Changes at the antibody interface with arsenate reductase

The target was arsenate reductase, a bacterial protein.

Target sequence: MTDLTLYHNPRCSKSRGALELLEARGLTPTVVRYLETPPDAAQLERLLGKLGITARQLLRTGEDEYTSLNLADESLSQAQLIAAIAAHPKLMERPILETADKAVIGRPPEKILEILP

Starting antibody Fv, heavy and light chains, each numbered sequentially along the chain shown: VH: DVQLQESGPSLVKPSQTLSLTCSVTGDSVTIDDWSWIRKFPGNRLEYMGYVDYDGNTLYNPSLKSRISITRDTSKNQYYLDLNSVTTEDTATYYCANDVLDYWGQGTLVTVSA VL: DIVLTQSPATLSVTPGNSVSLSCRASQSIGLYFHWYQQKSHESPRLLIKAADLRQSGIPSRFSGSGSGTDFTLSINSVETEDFGMYFCQQSKQLPYTFGGGTKLEIK

The two are predicted to dock like this:
């Protein structure tokens, strides 16, 4: 139950805010710097399941890769979008707090407090 | 660290469009979501809306028919357009990031004939 | 919209004394609640986020408490640089809203 994973980009204010909130509560999450250590397709599938969203809802559409890979194409399958995120982790929304059975996107950062025990 | 700087006219006539620019330095405009806030005479703050990293917007319903927030990633800027202004739109306008911990210095815009 | 009501509107205090500022939300906002300071001719400055998390560089004499609908900013041993406006802000629901402010002034 104390197994917390934070998908983190230290350049993002919401991501830093989420980490600060956890640390202020004496919690030490496993920090995944997903731009350096991208989750693979299987990890993304589990994460999406916990989030309760589709891969398309996880996409950051303002990134250059969204345009260059033509990800707006609605015929792309869930598996194709997951593969794109795994290959181009800048496409992944952040921050994400993951517990054993839940996950949430911390936008605003305080939303992560709702899934803490 | 990110820095924000507002620019634009200090005087706008009623019925015109108020147009402001926020220049973002220190990181890409796509790293965060970006807001406009204004402070009226008498110290009342109003959150006007934001543009997110995807270019999607959310506007305060009180302004919805008049406001447009846009961005230009190639210039690393985002913008406020407020149509059909009246003297009640006289305020100091601030750009800020979404979590409101980085703010521009603010620019006073007076709406007067 | 969620209404934040700050009280008092003005607080006159002698430096060295302590004060508390109140903010009440029109509905529960949990910990989606923040305090800002704005001194004359300056931009707002985030003091406390999530009701009680003091930001880096903010003196320890500032503290926040509360959850849900009732929130308090406490300033122990007010210093002359503390005078100015204080605003609360909620981030539970868009559009974000601010309280009407409390002016902290020298007695």
């Amino acid at each position: 139950m104390t197994d917390l994973t934070l998908y983190h980009n230290p350049r993002c204010s919401k991501s830093r805010g989420a980490l600060e909130l956890l640390e202020a509560r004496g919690l030490t999450p496993t920090v995944v710097r997903y731009l350096e250590t991208p989750p693979d397709a299987a990890q993304l599938e589990r994460l999406l399941g916990k989030l309760g969203i589709t891969a398309r809802q996880l996409l950051r559409t303002g990134e250059d890769e969204y345009t260059s890979l033509n990800l707006a194409d609605e015929s792309l399958s869930q598996a194709q979008l997951i593969a794109a995120i795994a290959a181009h982790p800048k496409l992944m929304e952040r921050p994400i707090l993951e517990t054993a059975d839940k996950a949430v996107i911390g936008r605003p950062p305080e939303k992560i407090l709702e899934i803490l025990p | 660290d990110v820095q924000l700087q507002e620019s634009g006219p200090s005087l706008v006539k009623p019925s015109q469009t108020l147009s402001l620019t926020c220049s973002v330095t220190g990181d890409s405009v796509t790293i965060d979501d970006w807001s406009w806030i204004r402070k009226f005479p008498g110290n009342r703050l109003e959150y006007m809306g934001y543009v997110d990293y995807d270019g999607n917007t959310l506007y305060n319903p009180s302004l919805k028919s008049r406001i447009s927030i846009t961005r230009d990633t190639s210039k690393n800027q985002y913008y406020l357009d407020l149509n059909s202004v009246t003297t009640e739109d006289t305020a100091t306008y601030y750009c800020a990031n979404d979590v409101l911990d980085y703010w521009g210095q603010g620019t006073l815009v007076t709406v007067s004939a | 919209d969620i209404v934040l009501t700050q009280s008092p509107a003005t607080l006159s205090v002698t430096p060295g004394n302590s004060v508390s500022l109140s903010c009440r939300a029109s509905q529960s906002i949990g910990l989606y609640f923040h305090w800002y300071q704005q001194k004359s001719h300056e931009s707002p400055r985030l003091l406390i986020k999530a009701a009680d998390l003091r930001q880096s560089g903010i003196p320890s004499r500032f503290s926040g408490s509360g959850s849900g609908t009732d929130f308090t900013l406490s300033i122990n041993s007010v210093e002359t640089e503390d005078f100015g406006m204080y605003f609360c802000q909620q981030s539970k629901q868009l559009p974000y809203t601010f309280g009407g402010g409390t002016k902290l002034e020298i007695k």

All structures, contacts and binding effects described here were computed, not measured, and should be read as predictions.

1. The first variant carried the change S91W in light CDR-L3, with the starting design as the baseline. Predicted binding was reduced, and the baseline was kept. Light S91 had made only marginal contact with the target's P108 and E110. The tryptophan reached much further, packing against P108, P109 and E110. Elsewhere, however, light Y32 lost its packing on the target's K111 and E114, and the salt bridge between heavy D32 and the target's K14 disappeared. A likely reason is size: the bulky ring gained contact of its own while disturbing neighbors that were already well placed.

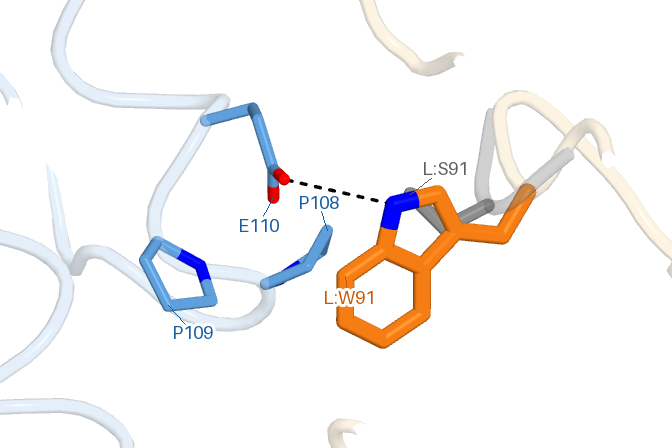
Close-up of light S91W with target residues P108, P109 and E110; the old side chain is gray, the new one orange and the target's residues blue. Each close-up shows one of several predicted models, with close polar atoms joined by dashes; the text goes by what most predictions agree on, which may be fewer bonds.

2. The same light-chain position was then changed to asparagine, S91N. Predicted binding was improved, and this variant became the baseline. Where the serine had only grazed the target, light N91 packed on P108 and formed a hydrogen bond to E110. Heavy D54, far from the change, also gained packing on the target's G62. The salt bridge from heavy D32 to K14 was lost here too, so that loss alone did not decide the outcome at this position. Asparagine probably suited the site because it is polar, uncharged and modest in size, and so could pair with an acidic residue without crowding light Y32.

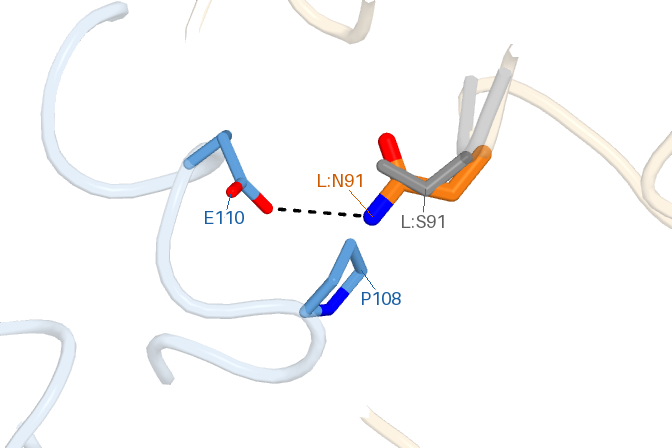
Close-up of light S91N with target residues P108 and E110.

3. Three changes were combined in the next variant: D33Y in heavy CDR-H1, D54T in heavy CDR-H2 and K49Y in the light framework. Predicted binding was strongly reduced, and the baseline stayed in place. In the baseline, heavy D33 formed salt bridges with the target's K14 and R107, heavy D54 hydrogen-bonded to T61 and to the backbone of T61 and G62, and light K49 formed a salt bridge with E20. The model could not place the altered antibody reliably, so its new contacts cannot be interpreted. Two charged partners of the target were replaced by tyrosines, which carry no charge, and this may have contributed. The variant does not show which change mattered most.

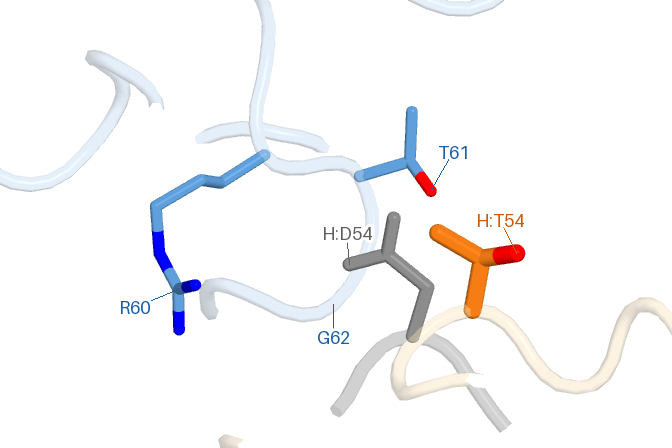
Close-up of heavy D54T with target residues R60, T61 and G62.

4. In light CDR-L1, Y32 was changed to histidine, Y32H. This reduced predicted binding, and the change was not carried forward. The tyrosine had packed on the target's P108, E110, K111 and E114 while hydrogen-bonding to E114. The histidine kept that hydrogen bond and its packing on E110 and K111, but no longer packed on P108 or E114. The smaller ring probably covered less of the surface, which would explain a loss even though the polar contact survived.

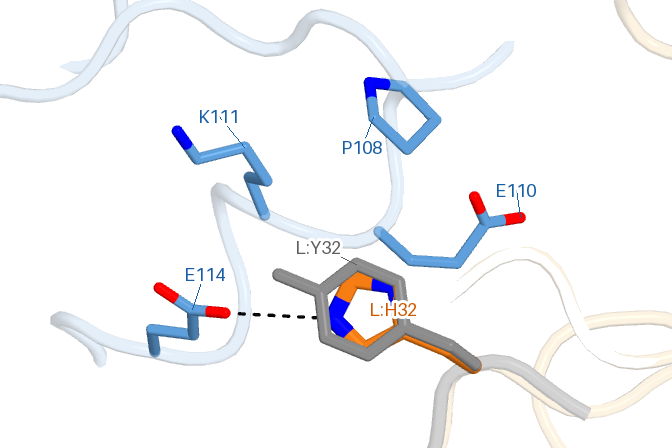
Close-up of light Y32H with target residues P108, E110, K111 and E114.

5. The change Q55M was made in light CDR-L2. Predicted binding was essentially unchanged, and the baseline was retained. Light Q55 had only skimmed the target's E20, and M55 made no lasting contact at all. Nearby, light L53 also stopped packing on E20. The result suggests that position 55 lay at the margin of the interface, where little was available to lose.

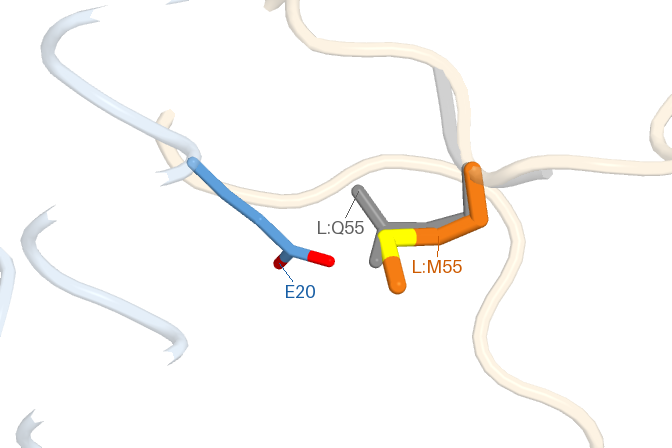
Close-up of light Q55M with target residue E20.

6. The neighboring light CDR-L2 residue L53 was changed to isoleucine, L53I. Again predicted binding was unchanged to within a small margin, and the baseline stood. Leucine had packed on the target's E20, L21 and A24, whereas isoleucine kept only the contact with A24. Both side chains are hydrophobic and similar in size, which may be why the substitution was tolerated despite the narrower contact.

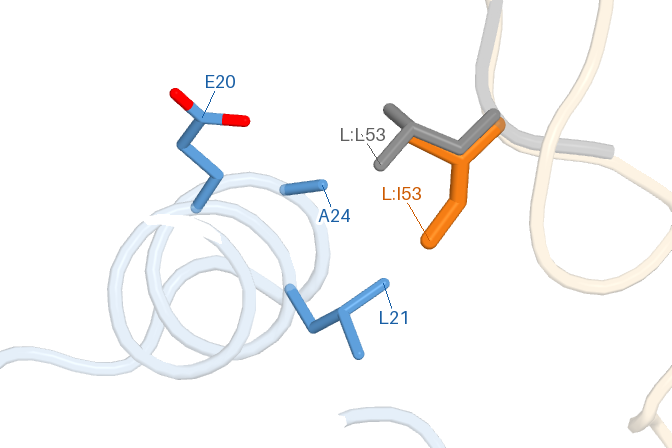
Close-up of light L53I with target residues E20, L21 and A24.

7. The next variant joined two changes in heavy CDR-H3 with one in light CDR-L3: N97R/D98G in the heavy chain and N91D in the light chain. Predicted binding was reduced, so none of the three was kept. Heavy N97 had just touched the target's S13, but R97 came close to R16, a residue of the same charge. Heavy D98 had formed a salt bridge with K14, and G98 barely reached it. Light D91 still packed on P108, but its hydrogen bond to E110 gave way to two acidic groups lying near each other. Heavy D32 regained its salt bridge with K14 and light H34 gained a hydrogen bond to E110, while heavy D27 lost its salt bridge with R11. Unfavorable charge pairing is a reasonable explanation for the combination, though the share of each change remains unknown.

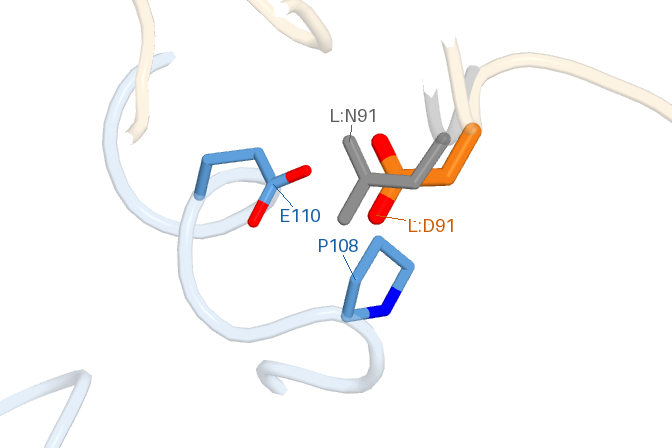
Close-up of light N91D with target residues P108 and E110.

8. A single change, D54S, was made in heavy CDR-H2. Predicted binding was about the same as that of the baseline, which was not replaced. Heavy D54 had packed on the target's T61 and G62, hydrogen-bonding to the T61 side chain and to the backbone of both residues. Heavy S54 retained only the hydrogen bond to the backbone of G62. Serine is small and polar, and the contact it preserved may have been enough in this setting, where heavy position 53 was still tyrosine.

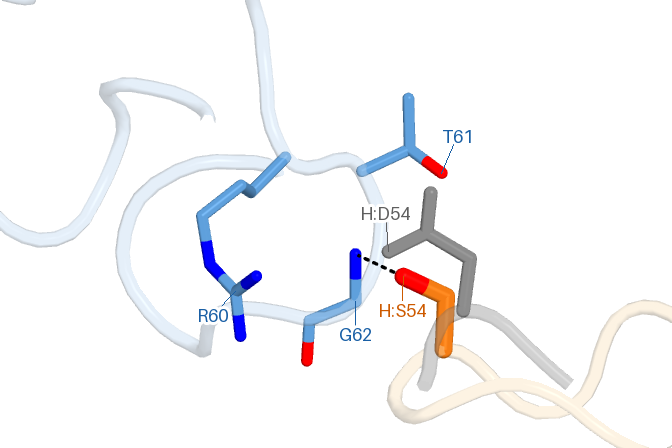
Close-up of heavy D54S with target residues R60, T61 and G62.

9. Next to it in heavy CDR-H2, Y53 was changed to arginine, Y53R. Predicted binding was improved, and the variant became the new baseline. The tyrosine had packed on the target's R60. The arginine packed on R60 and R107, formed a salt bridge with E93 and made a hydrogen bond to R60 through its own backbone. Heavy D54 exchanged its hydrogen bond to T61 for a salt bridge with R60. The new side chain also sat near R60, R94 and R107, all of like charge, which would be expected to carry a cost. The attraction to E93 probably helped to outweigh it.

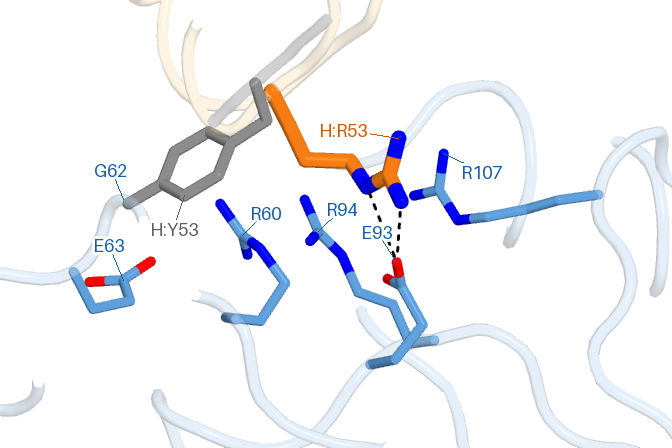
Close-up of heavy Y53R with target residues R60, G62, E63, E93, R94 and R107.

10. Three heavy-chain changes were then made together: R53T in CDR-H2 and D98K/V99A in CDR-H3. Predicted binding was strongly reduced, and the baseline was kept. Heavy T53 lost the salt bridge with the target's E93 and made only slight contact with R60, R94 and R107. Heavy D98 had been paired with K14, whereas K98 offered that residue a like charge and hardly touched it. Heavy V99 had packed on S13, K14 and P109, and A99 held on to none of them. Heavy D32 recovered its salt bridge with K14, but this did not rescue the variant. The combined loss of charge pairing and hydrophobic bulk fits the large drop, without ranking the three changes.

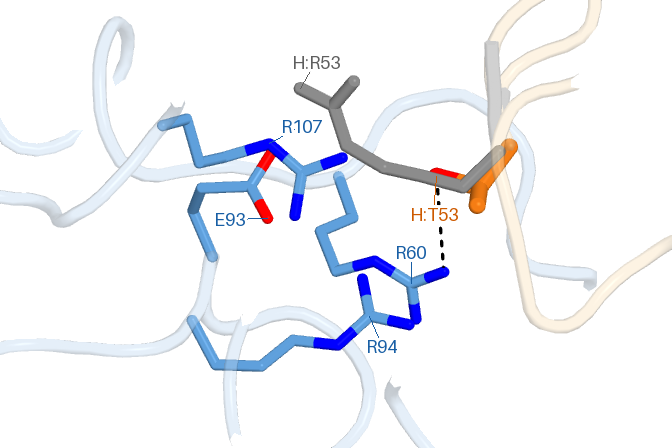
Close-up of heavy R53T with target residues R60, E93, R94 and R107.

11. In heavy CDR-H1, D32 was changed to asparagine, D32N. The prediction was essentially unchanged, and the baseline remained. Heavy D32 had hydrogen-bonded to the target's S13. Heavy N32 did the same, added hydrogen bonds to the backbone of R11 and S13, and packed on C12. At the same time heavy D27 lost its salt bridge with R11. Asparagine is close to aspartate in size and remains polar, which probably explains why the exchange was tolerated.

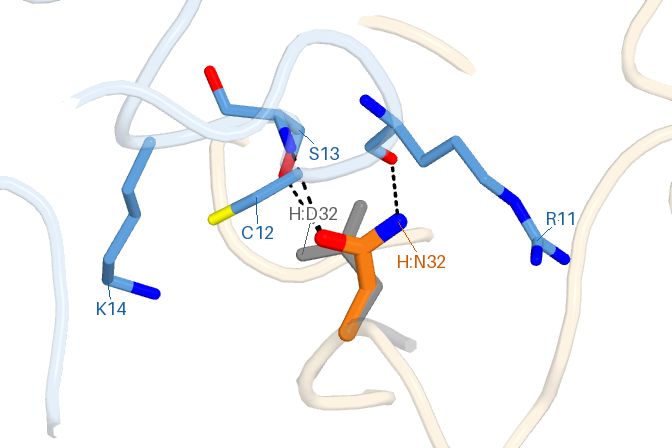
Close-up of heavy D32N with target residues R11, C12, S13 and K14.

12. The following variant combined R53Y/D54S in heavy CDR-H2 with Y32L in light CDR-L1. Predicted binding was strongly reduced, and the baseline was unaffected. Heavy Y53 hydrogen-bonded to the target's R60 and packed on R60 and R94, but the salt bridge with E93 was gone. Heavy S54 kept only packing on G62, losing the salt bridge with R60 and the backbone hydrogen bonds. Light L32 packed on the same residues as the tyrosine, yet could not hydrogen-bond to E114. Contacts from heavy D27 and I31 to R11, and from I31 to R94, were lost as well. The removal of charged and polar groups is a plausible cause, but the changes cannot be separated here.

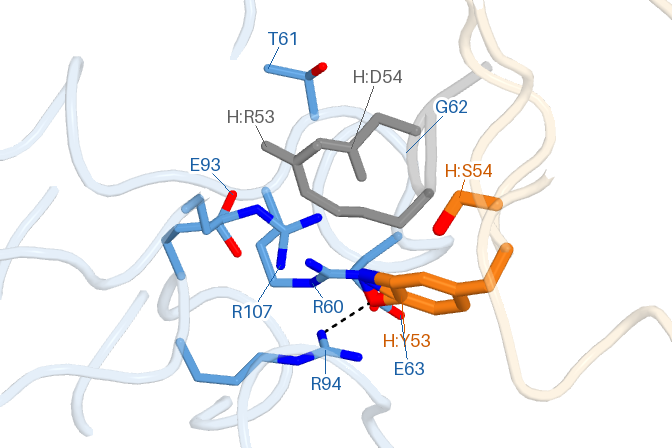
Close-up of heavy R53Y/D54S with target residues R60, T61, G62, E63, E93, R94 and R107.

13. Light L31, in CDR-L1, was changed to aspartate, L31D. Predicted binding was strongly reduced, and the change was dropped. The leucine had packed on the target's L113. In the variant the antibody was modelled in a different position on the target, with light D31 forming a salt bridge with R33. A charged side chain is a poor substitute for leucine against another leucine, and this may have disfavored the original arrangement. The new salt bridge evidently did not compensate in the prediction.

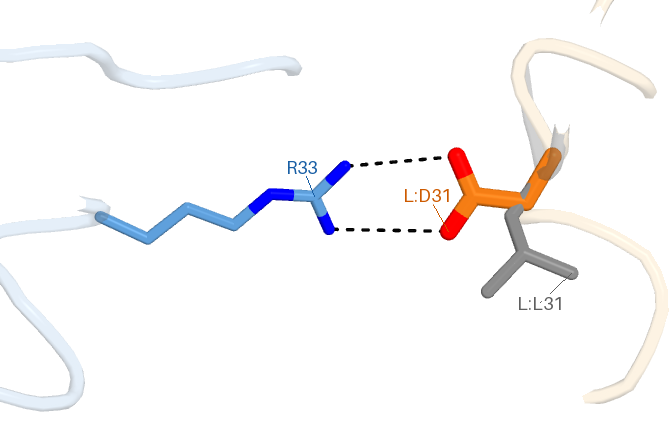
Close-up of light L31D with target residue R33, the old binder laid onto the new pose.

14. Heavy D54 in CDR-H2 was changed to proline, D54P. This variant showed reduced predicted binding, and the baseline was retained. Heavy D54 had packed on the target's R60, T61 and G62, formed a salt bridge with R60 and hydrogen-bonded to the backbone of T61 and G62. Heavy P54 had no lasting contact with the target. Its neighbor R53 also lost its salt bridge with E93 and its contacts with R60. Proline's side chain has neither charge nor hydrogen-bonding ability, so it could not replace what the aspartate had supplied.

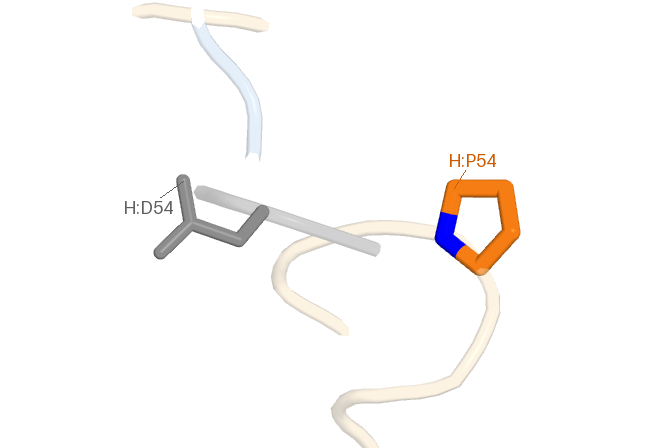
Close-up of heavy D54P, the old binder laid onto the new pose, with no target residue close enough to be drawn.

15. One heavy-chain change, V99Y in CDR-H3, was combined with two in the light chain, Q55R in CDR-L2 and L94H in CDR-L3. Predicted binding was improved, and all three changes passed into the new baseline. Heavy V99 had packed on the target's S13, K14 and P109. Heavy Y99 packed on K14, G17, P109 and E110 and hydrogen-bonded to E110, while heavy N97 gained a hydrogen bond to S13. Neither light R55 nor light H94 formed a lasting contact. The larger, aromatic and partly polar tyrosine is therefore the likeliest source of the gain, although no variant tested it alone.

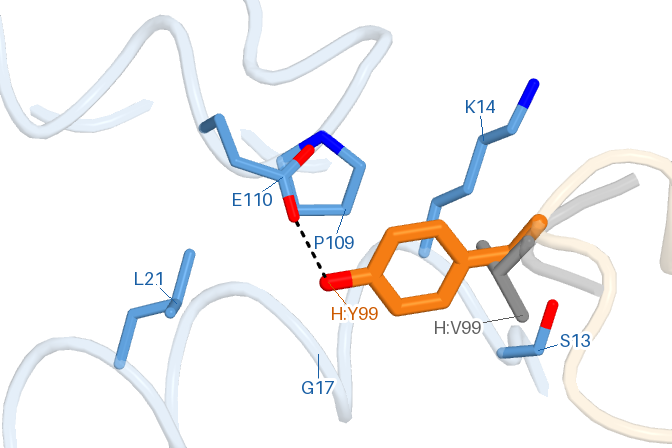
Close-up of heavy V99Y with target residues S13, K14, G17, L21, P109 and E110.

16. The next combination was R53E in heavy CDR-H2, D98E in heavy CDR-H3 and Y96N in light CDR-L3. Predicted binding was strongly reduced, and the baseline was kept. Heavy E53 formed salt bridges with the target's R60, R94 and R107, but stood near E93, with which R53 had been paired. Heavy D54 lost its salt bridge with R60, and heavy I31 its backbone hydrogen bond to R94. Heavy E98 preserved the salt bridge with K14, and light Y96 gave up only a marginal contact with P108. Repulsion from E93 may have contributed, but the contacts do not fully account for so large a drop.

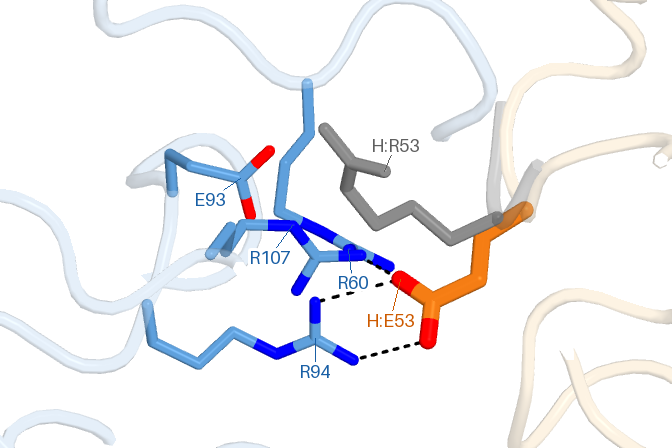
Close-up of heavy R53E with target residues R60, E93, R94 and R107.

17. Heavy CDR-H3 was altered by Y99V/D101N, together with H94L in light CDR-L3. Predicted binding was reduced, and the baseline stayed as it was. Heavy V99 still packed on the target's K14 and P109, but lost G17 and E110, including the hydrogen bond to E110. The hydrogen bond from heavy N97 to S13 also disappeared. Heavy D101 had only brushed S13, and light position 94 made no lasting contact before or after. The loss of tyrosine's size and polarity is the most plausible reason, though the variant did not isolate it.

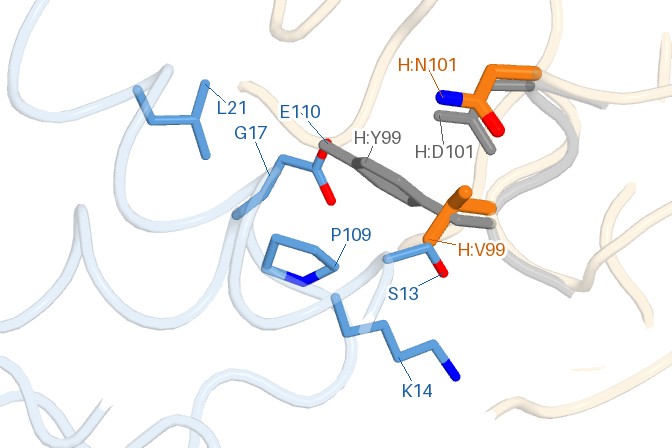
Close-up of heavy Y99V/D101N with target residues S13, K14, G17, L21, P109 and E110.

18. Heavy D27, in CDR-H1, was changed to glycine, D27G. Predicted binding was essentially unchanged, and the baseline was not replaced. The salt bridge between heavy D27 and the target's R11 was lost, and G27 made no lasting contact. Heavy I31 and D32 gained packing on C12, and D32 also packed on S13, while heavy Y99 lost its packing on K14. These small rearrangements may have offset the missing salt bridge, which appears to have contributed little.

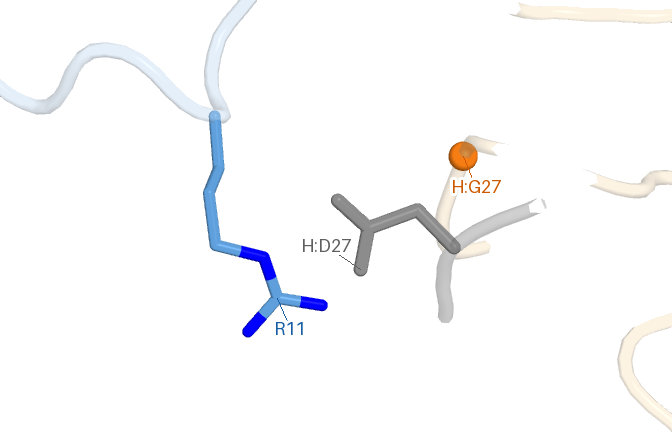
Close-up of heavy D27G with target residue R11.

The overall best was the variant of paragraph 15, which carried Y53R and V99Y in the heavy chain and Q55R, S91N and L94H in the light chain. Its predicted binding was far stronger than that of the starting design, and its interface was modelled with confidence.

Final antibody Fv, heavy and light chains: VH: DVQLQESGPSLVKPSQTLSLTCSVTGDSVTIDDWSWIRKFPGNRLEYMGYVDRDGNTLYNPSLKSRISITRDTSKNQYYLDLNSVTTEDTATYYCANDYLDYWGQGTLVTVSA VL: DIVLTQSPATLSVTPGNSVSLSCRASQSIGLYFHWYQQKSHESPRLLIKAADLRRSGIPSRFSGSGSGTDFTLSINSVETEDFGMYFCQQNKQHPYTFGGGTKLEIK

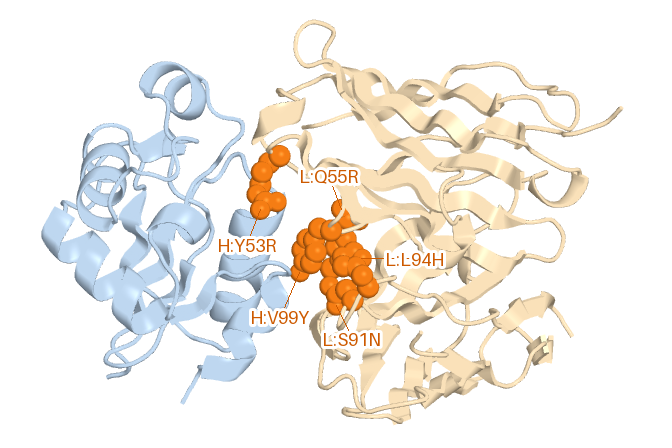
The whole final complex, with the target pale blue, the binder pale orange and the side chains that differ from the start shown as orange spheres.

What this target wants from a binder

The predictions favored a binder that matched the target's mixed charges residue by residue. At heavy position 53, arginine was preferred to tyrosine in a direct comparison, and it paired with E93 despite the arginines around it. Threonine, tyrosine and glutamate there all accompanied large losses, but always alongside other changes. Heavy position 54 called for a polar side chain able to reach the loop at R60 to G62. Aspartate served best once R53 was present, serine was tolerated beside Y53, and proline was unfavorable.

In heavy CDR-H3, a large aromatic residue with a polar group, tyrosine, appeared to suit position 99, where it met K14, G17, P109 and E110. An acidic residue at position 98 is a sensible choice opposite K14. Both lessons rest on combined changes and remain provisional. The same caution applies to heavy D33 and light K49, whose salt bridges are best left intact.

In the light chain, position 91 favored asparagine, a modest, neutral and polar residue beside P108 and E110. Tryptophan was unfavorable, and aspartate accompanied a loss in a combination. Position 32 favored tyrosine, which joined broad packing to a hydrogen bond with E114, and position 31 needed a hydrophobic residue against L113. Heavy positions 27 and 32 and light positions 53 and 55 tolerated the single changes tried, so they offer room for adjustment. The main things to avoid are like charges facing E110, E93 or K14 without a compensating partner, bulk that displaces light Y32, and charge placed against L113.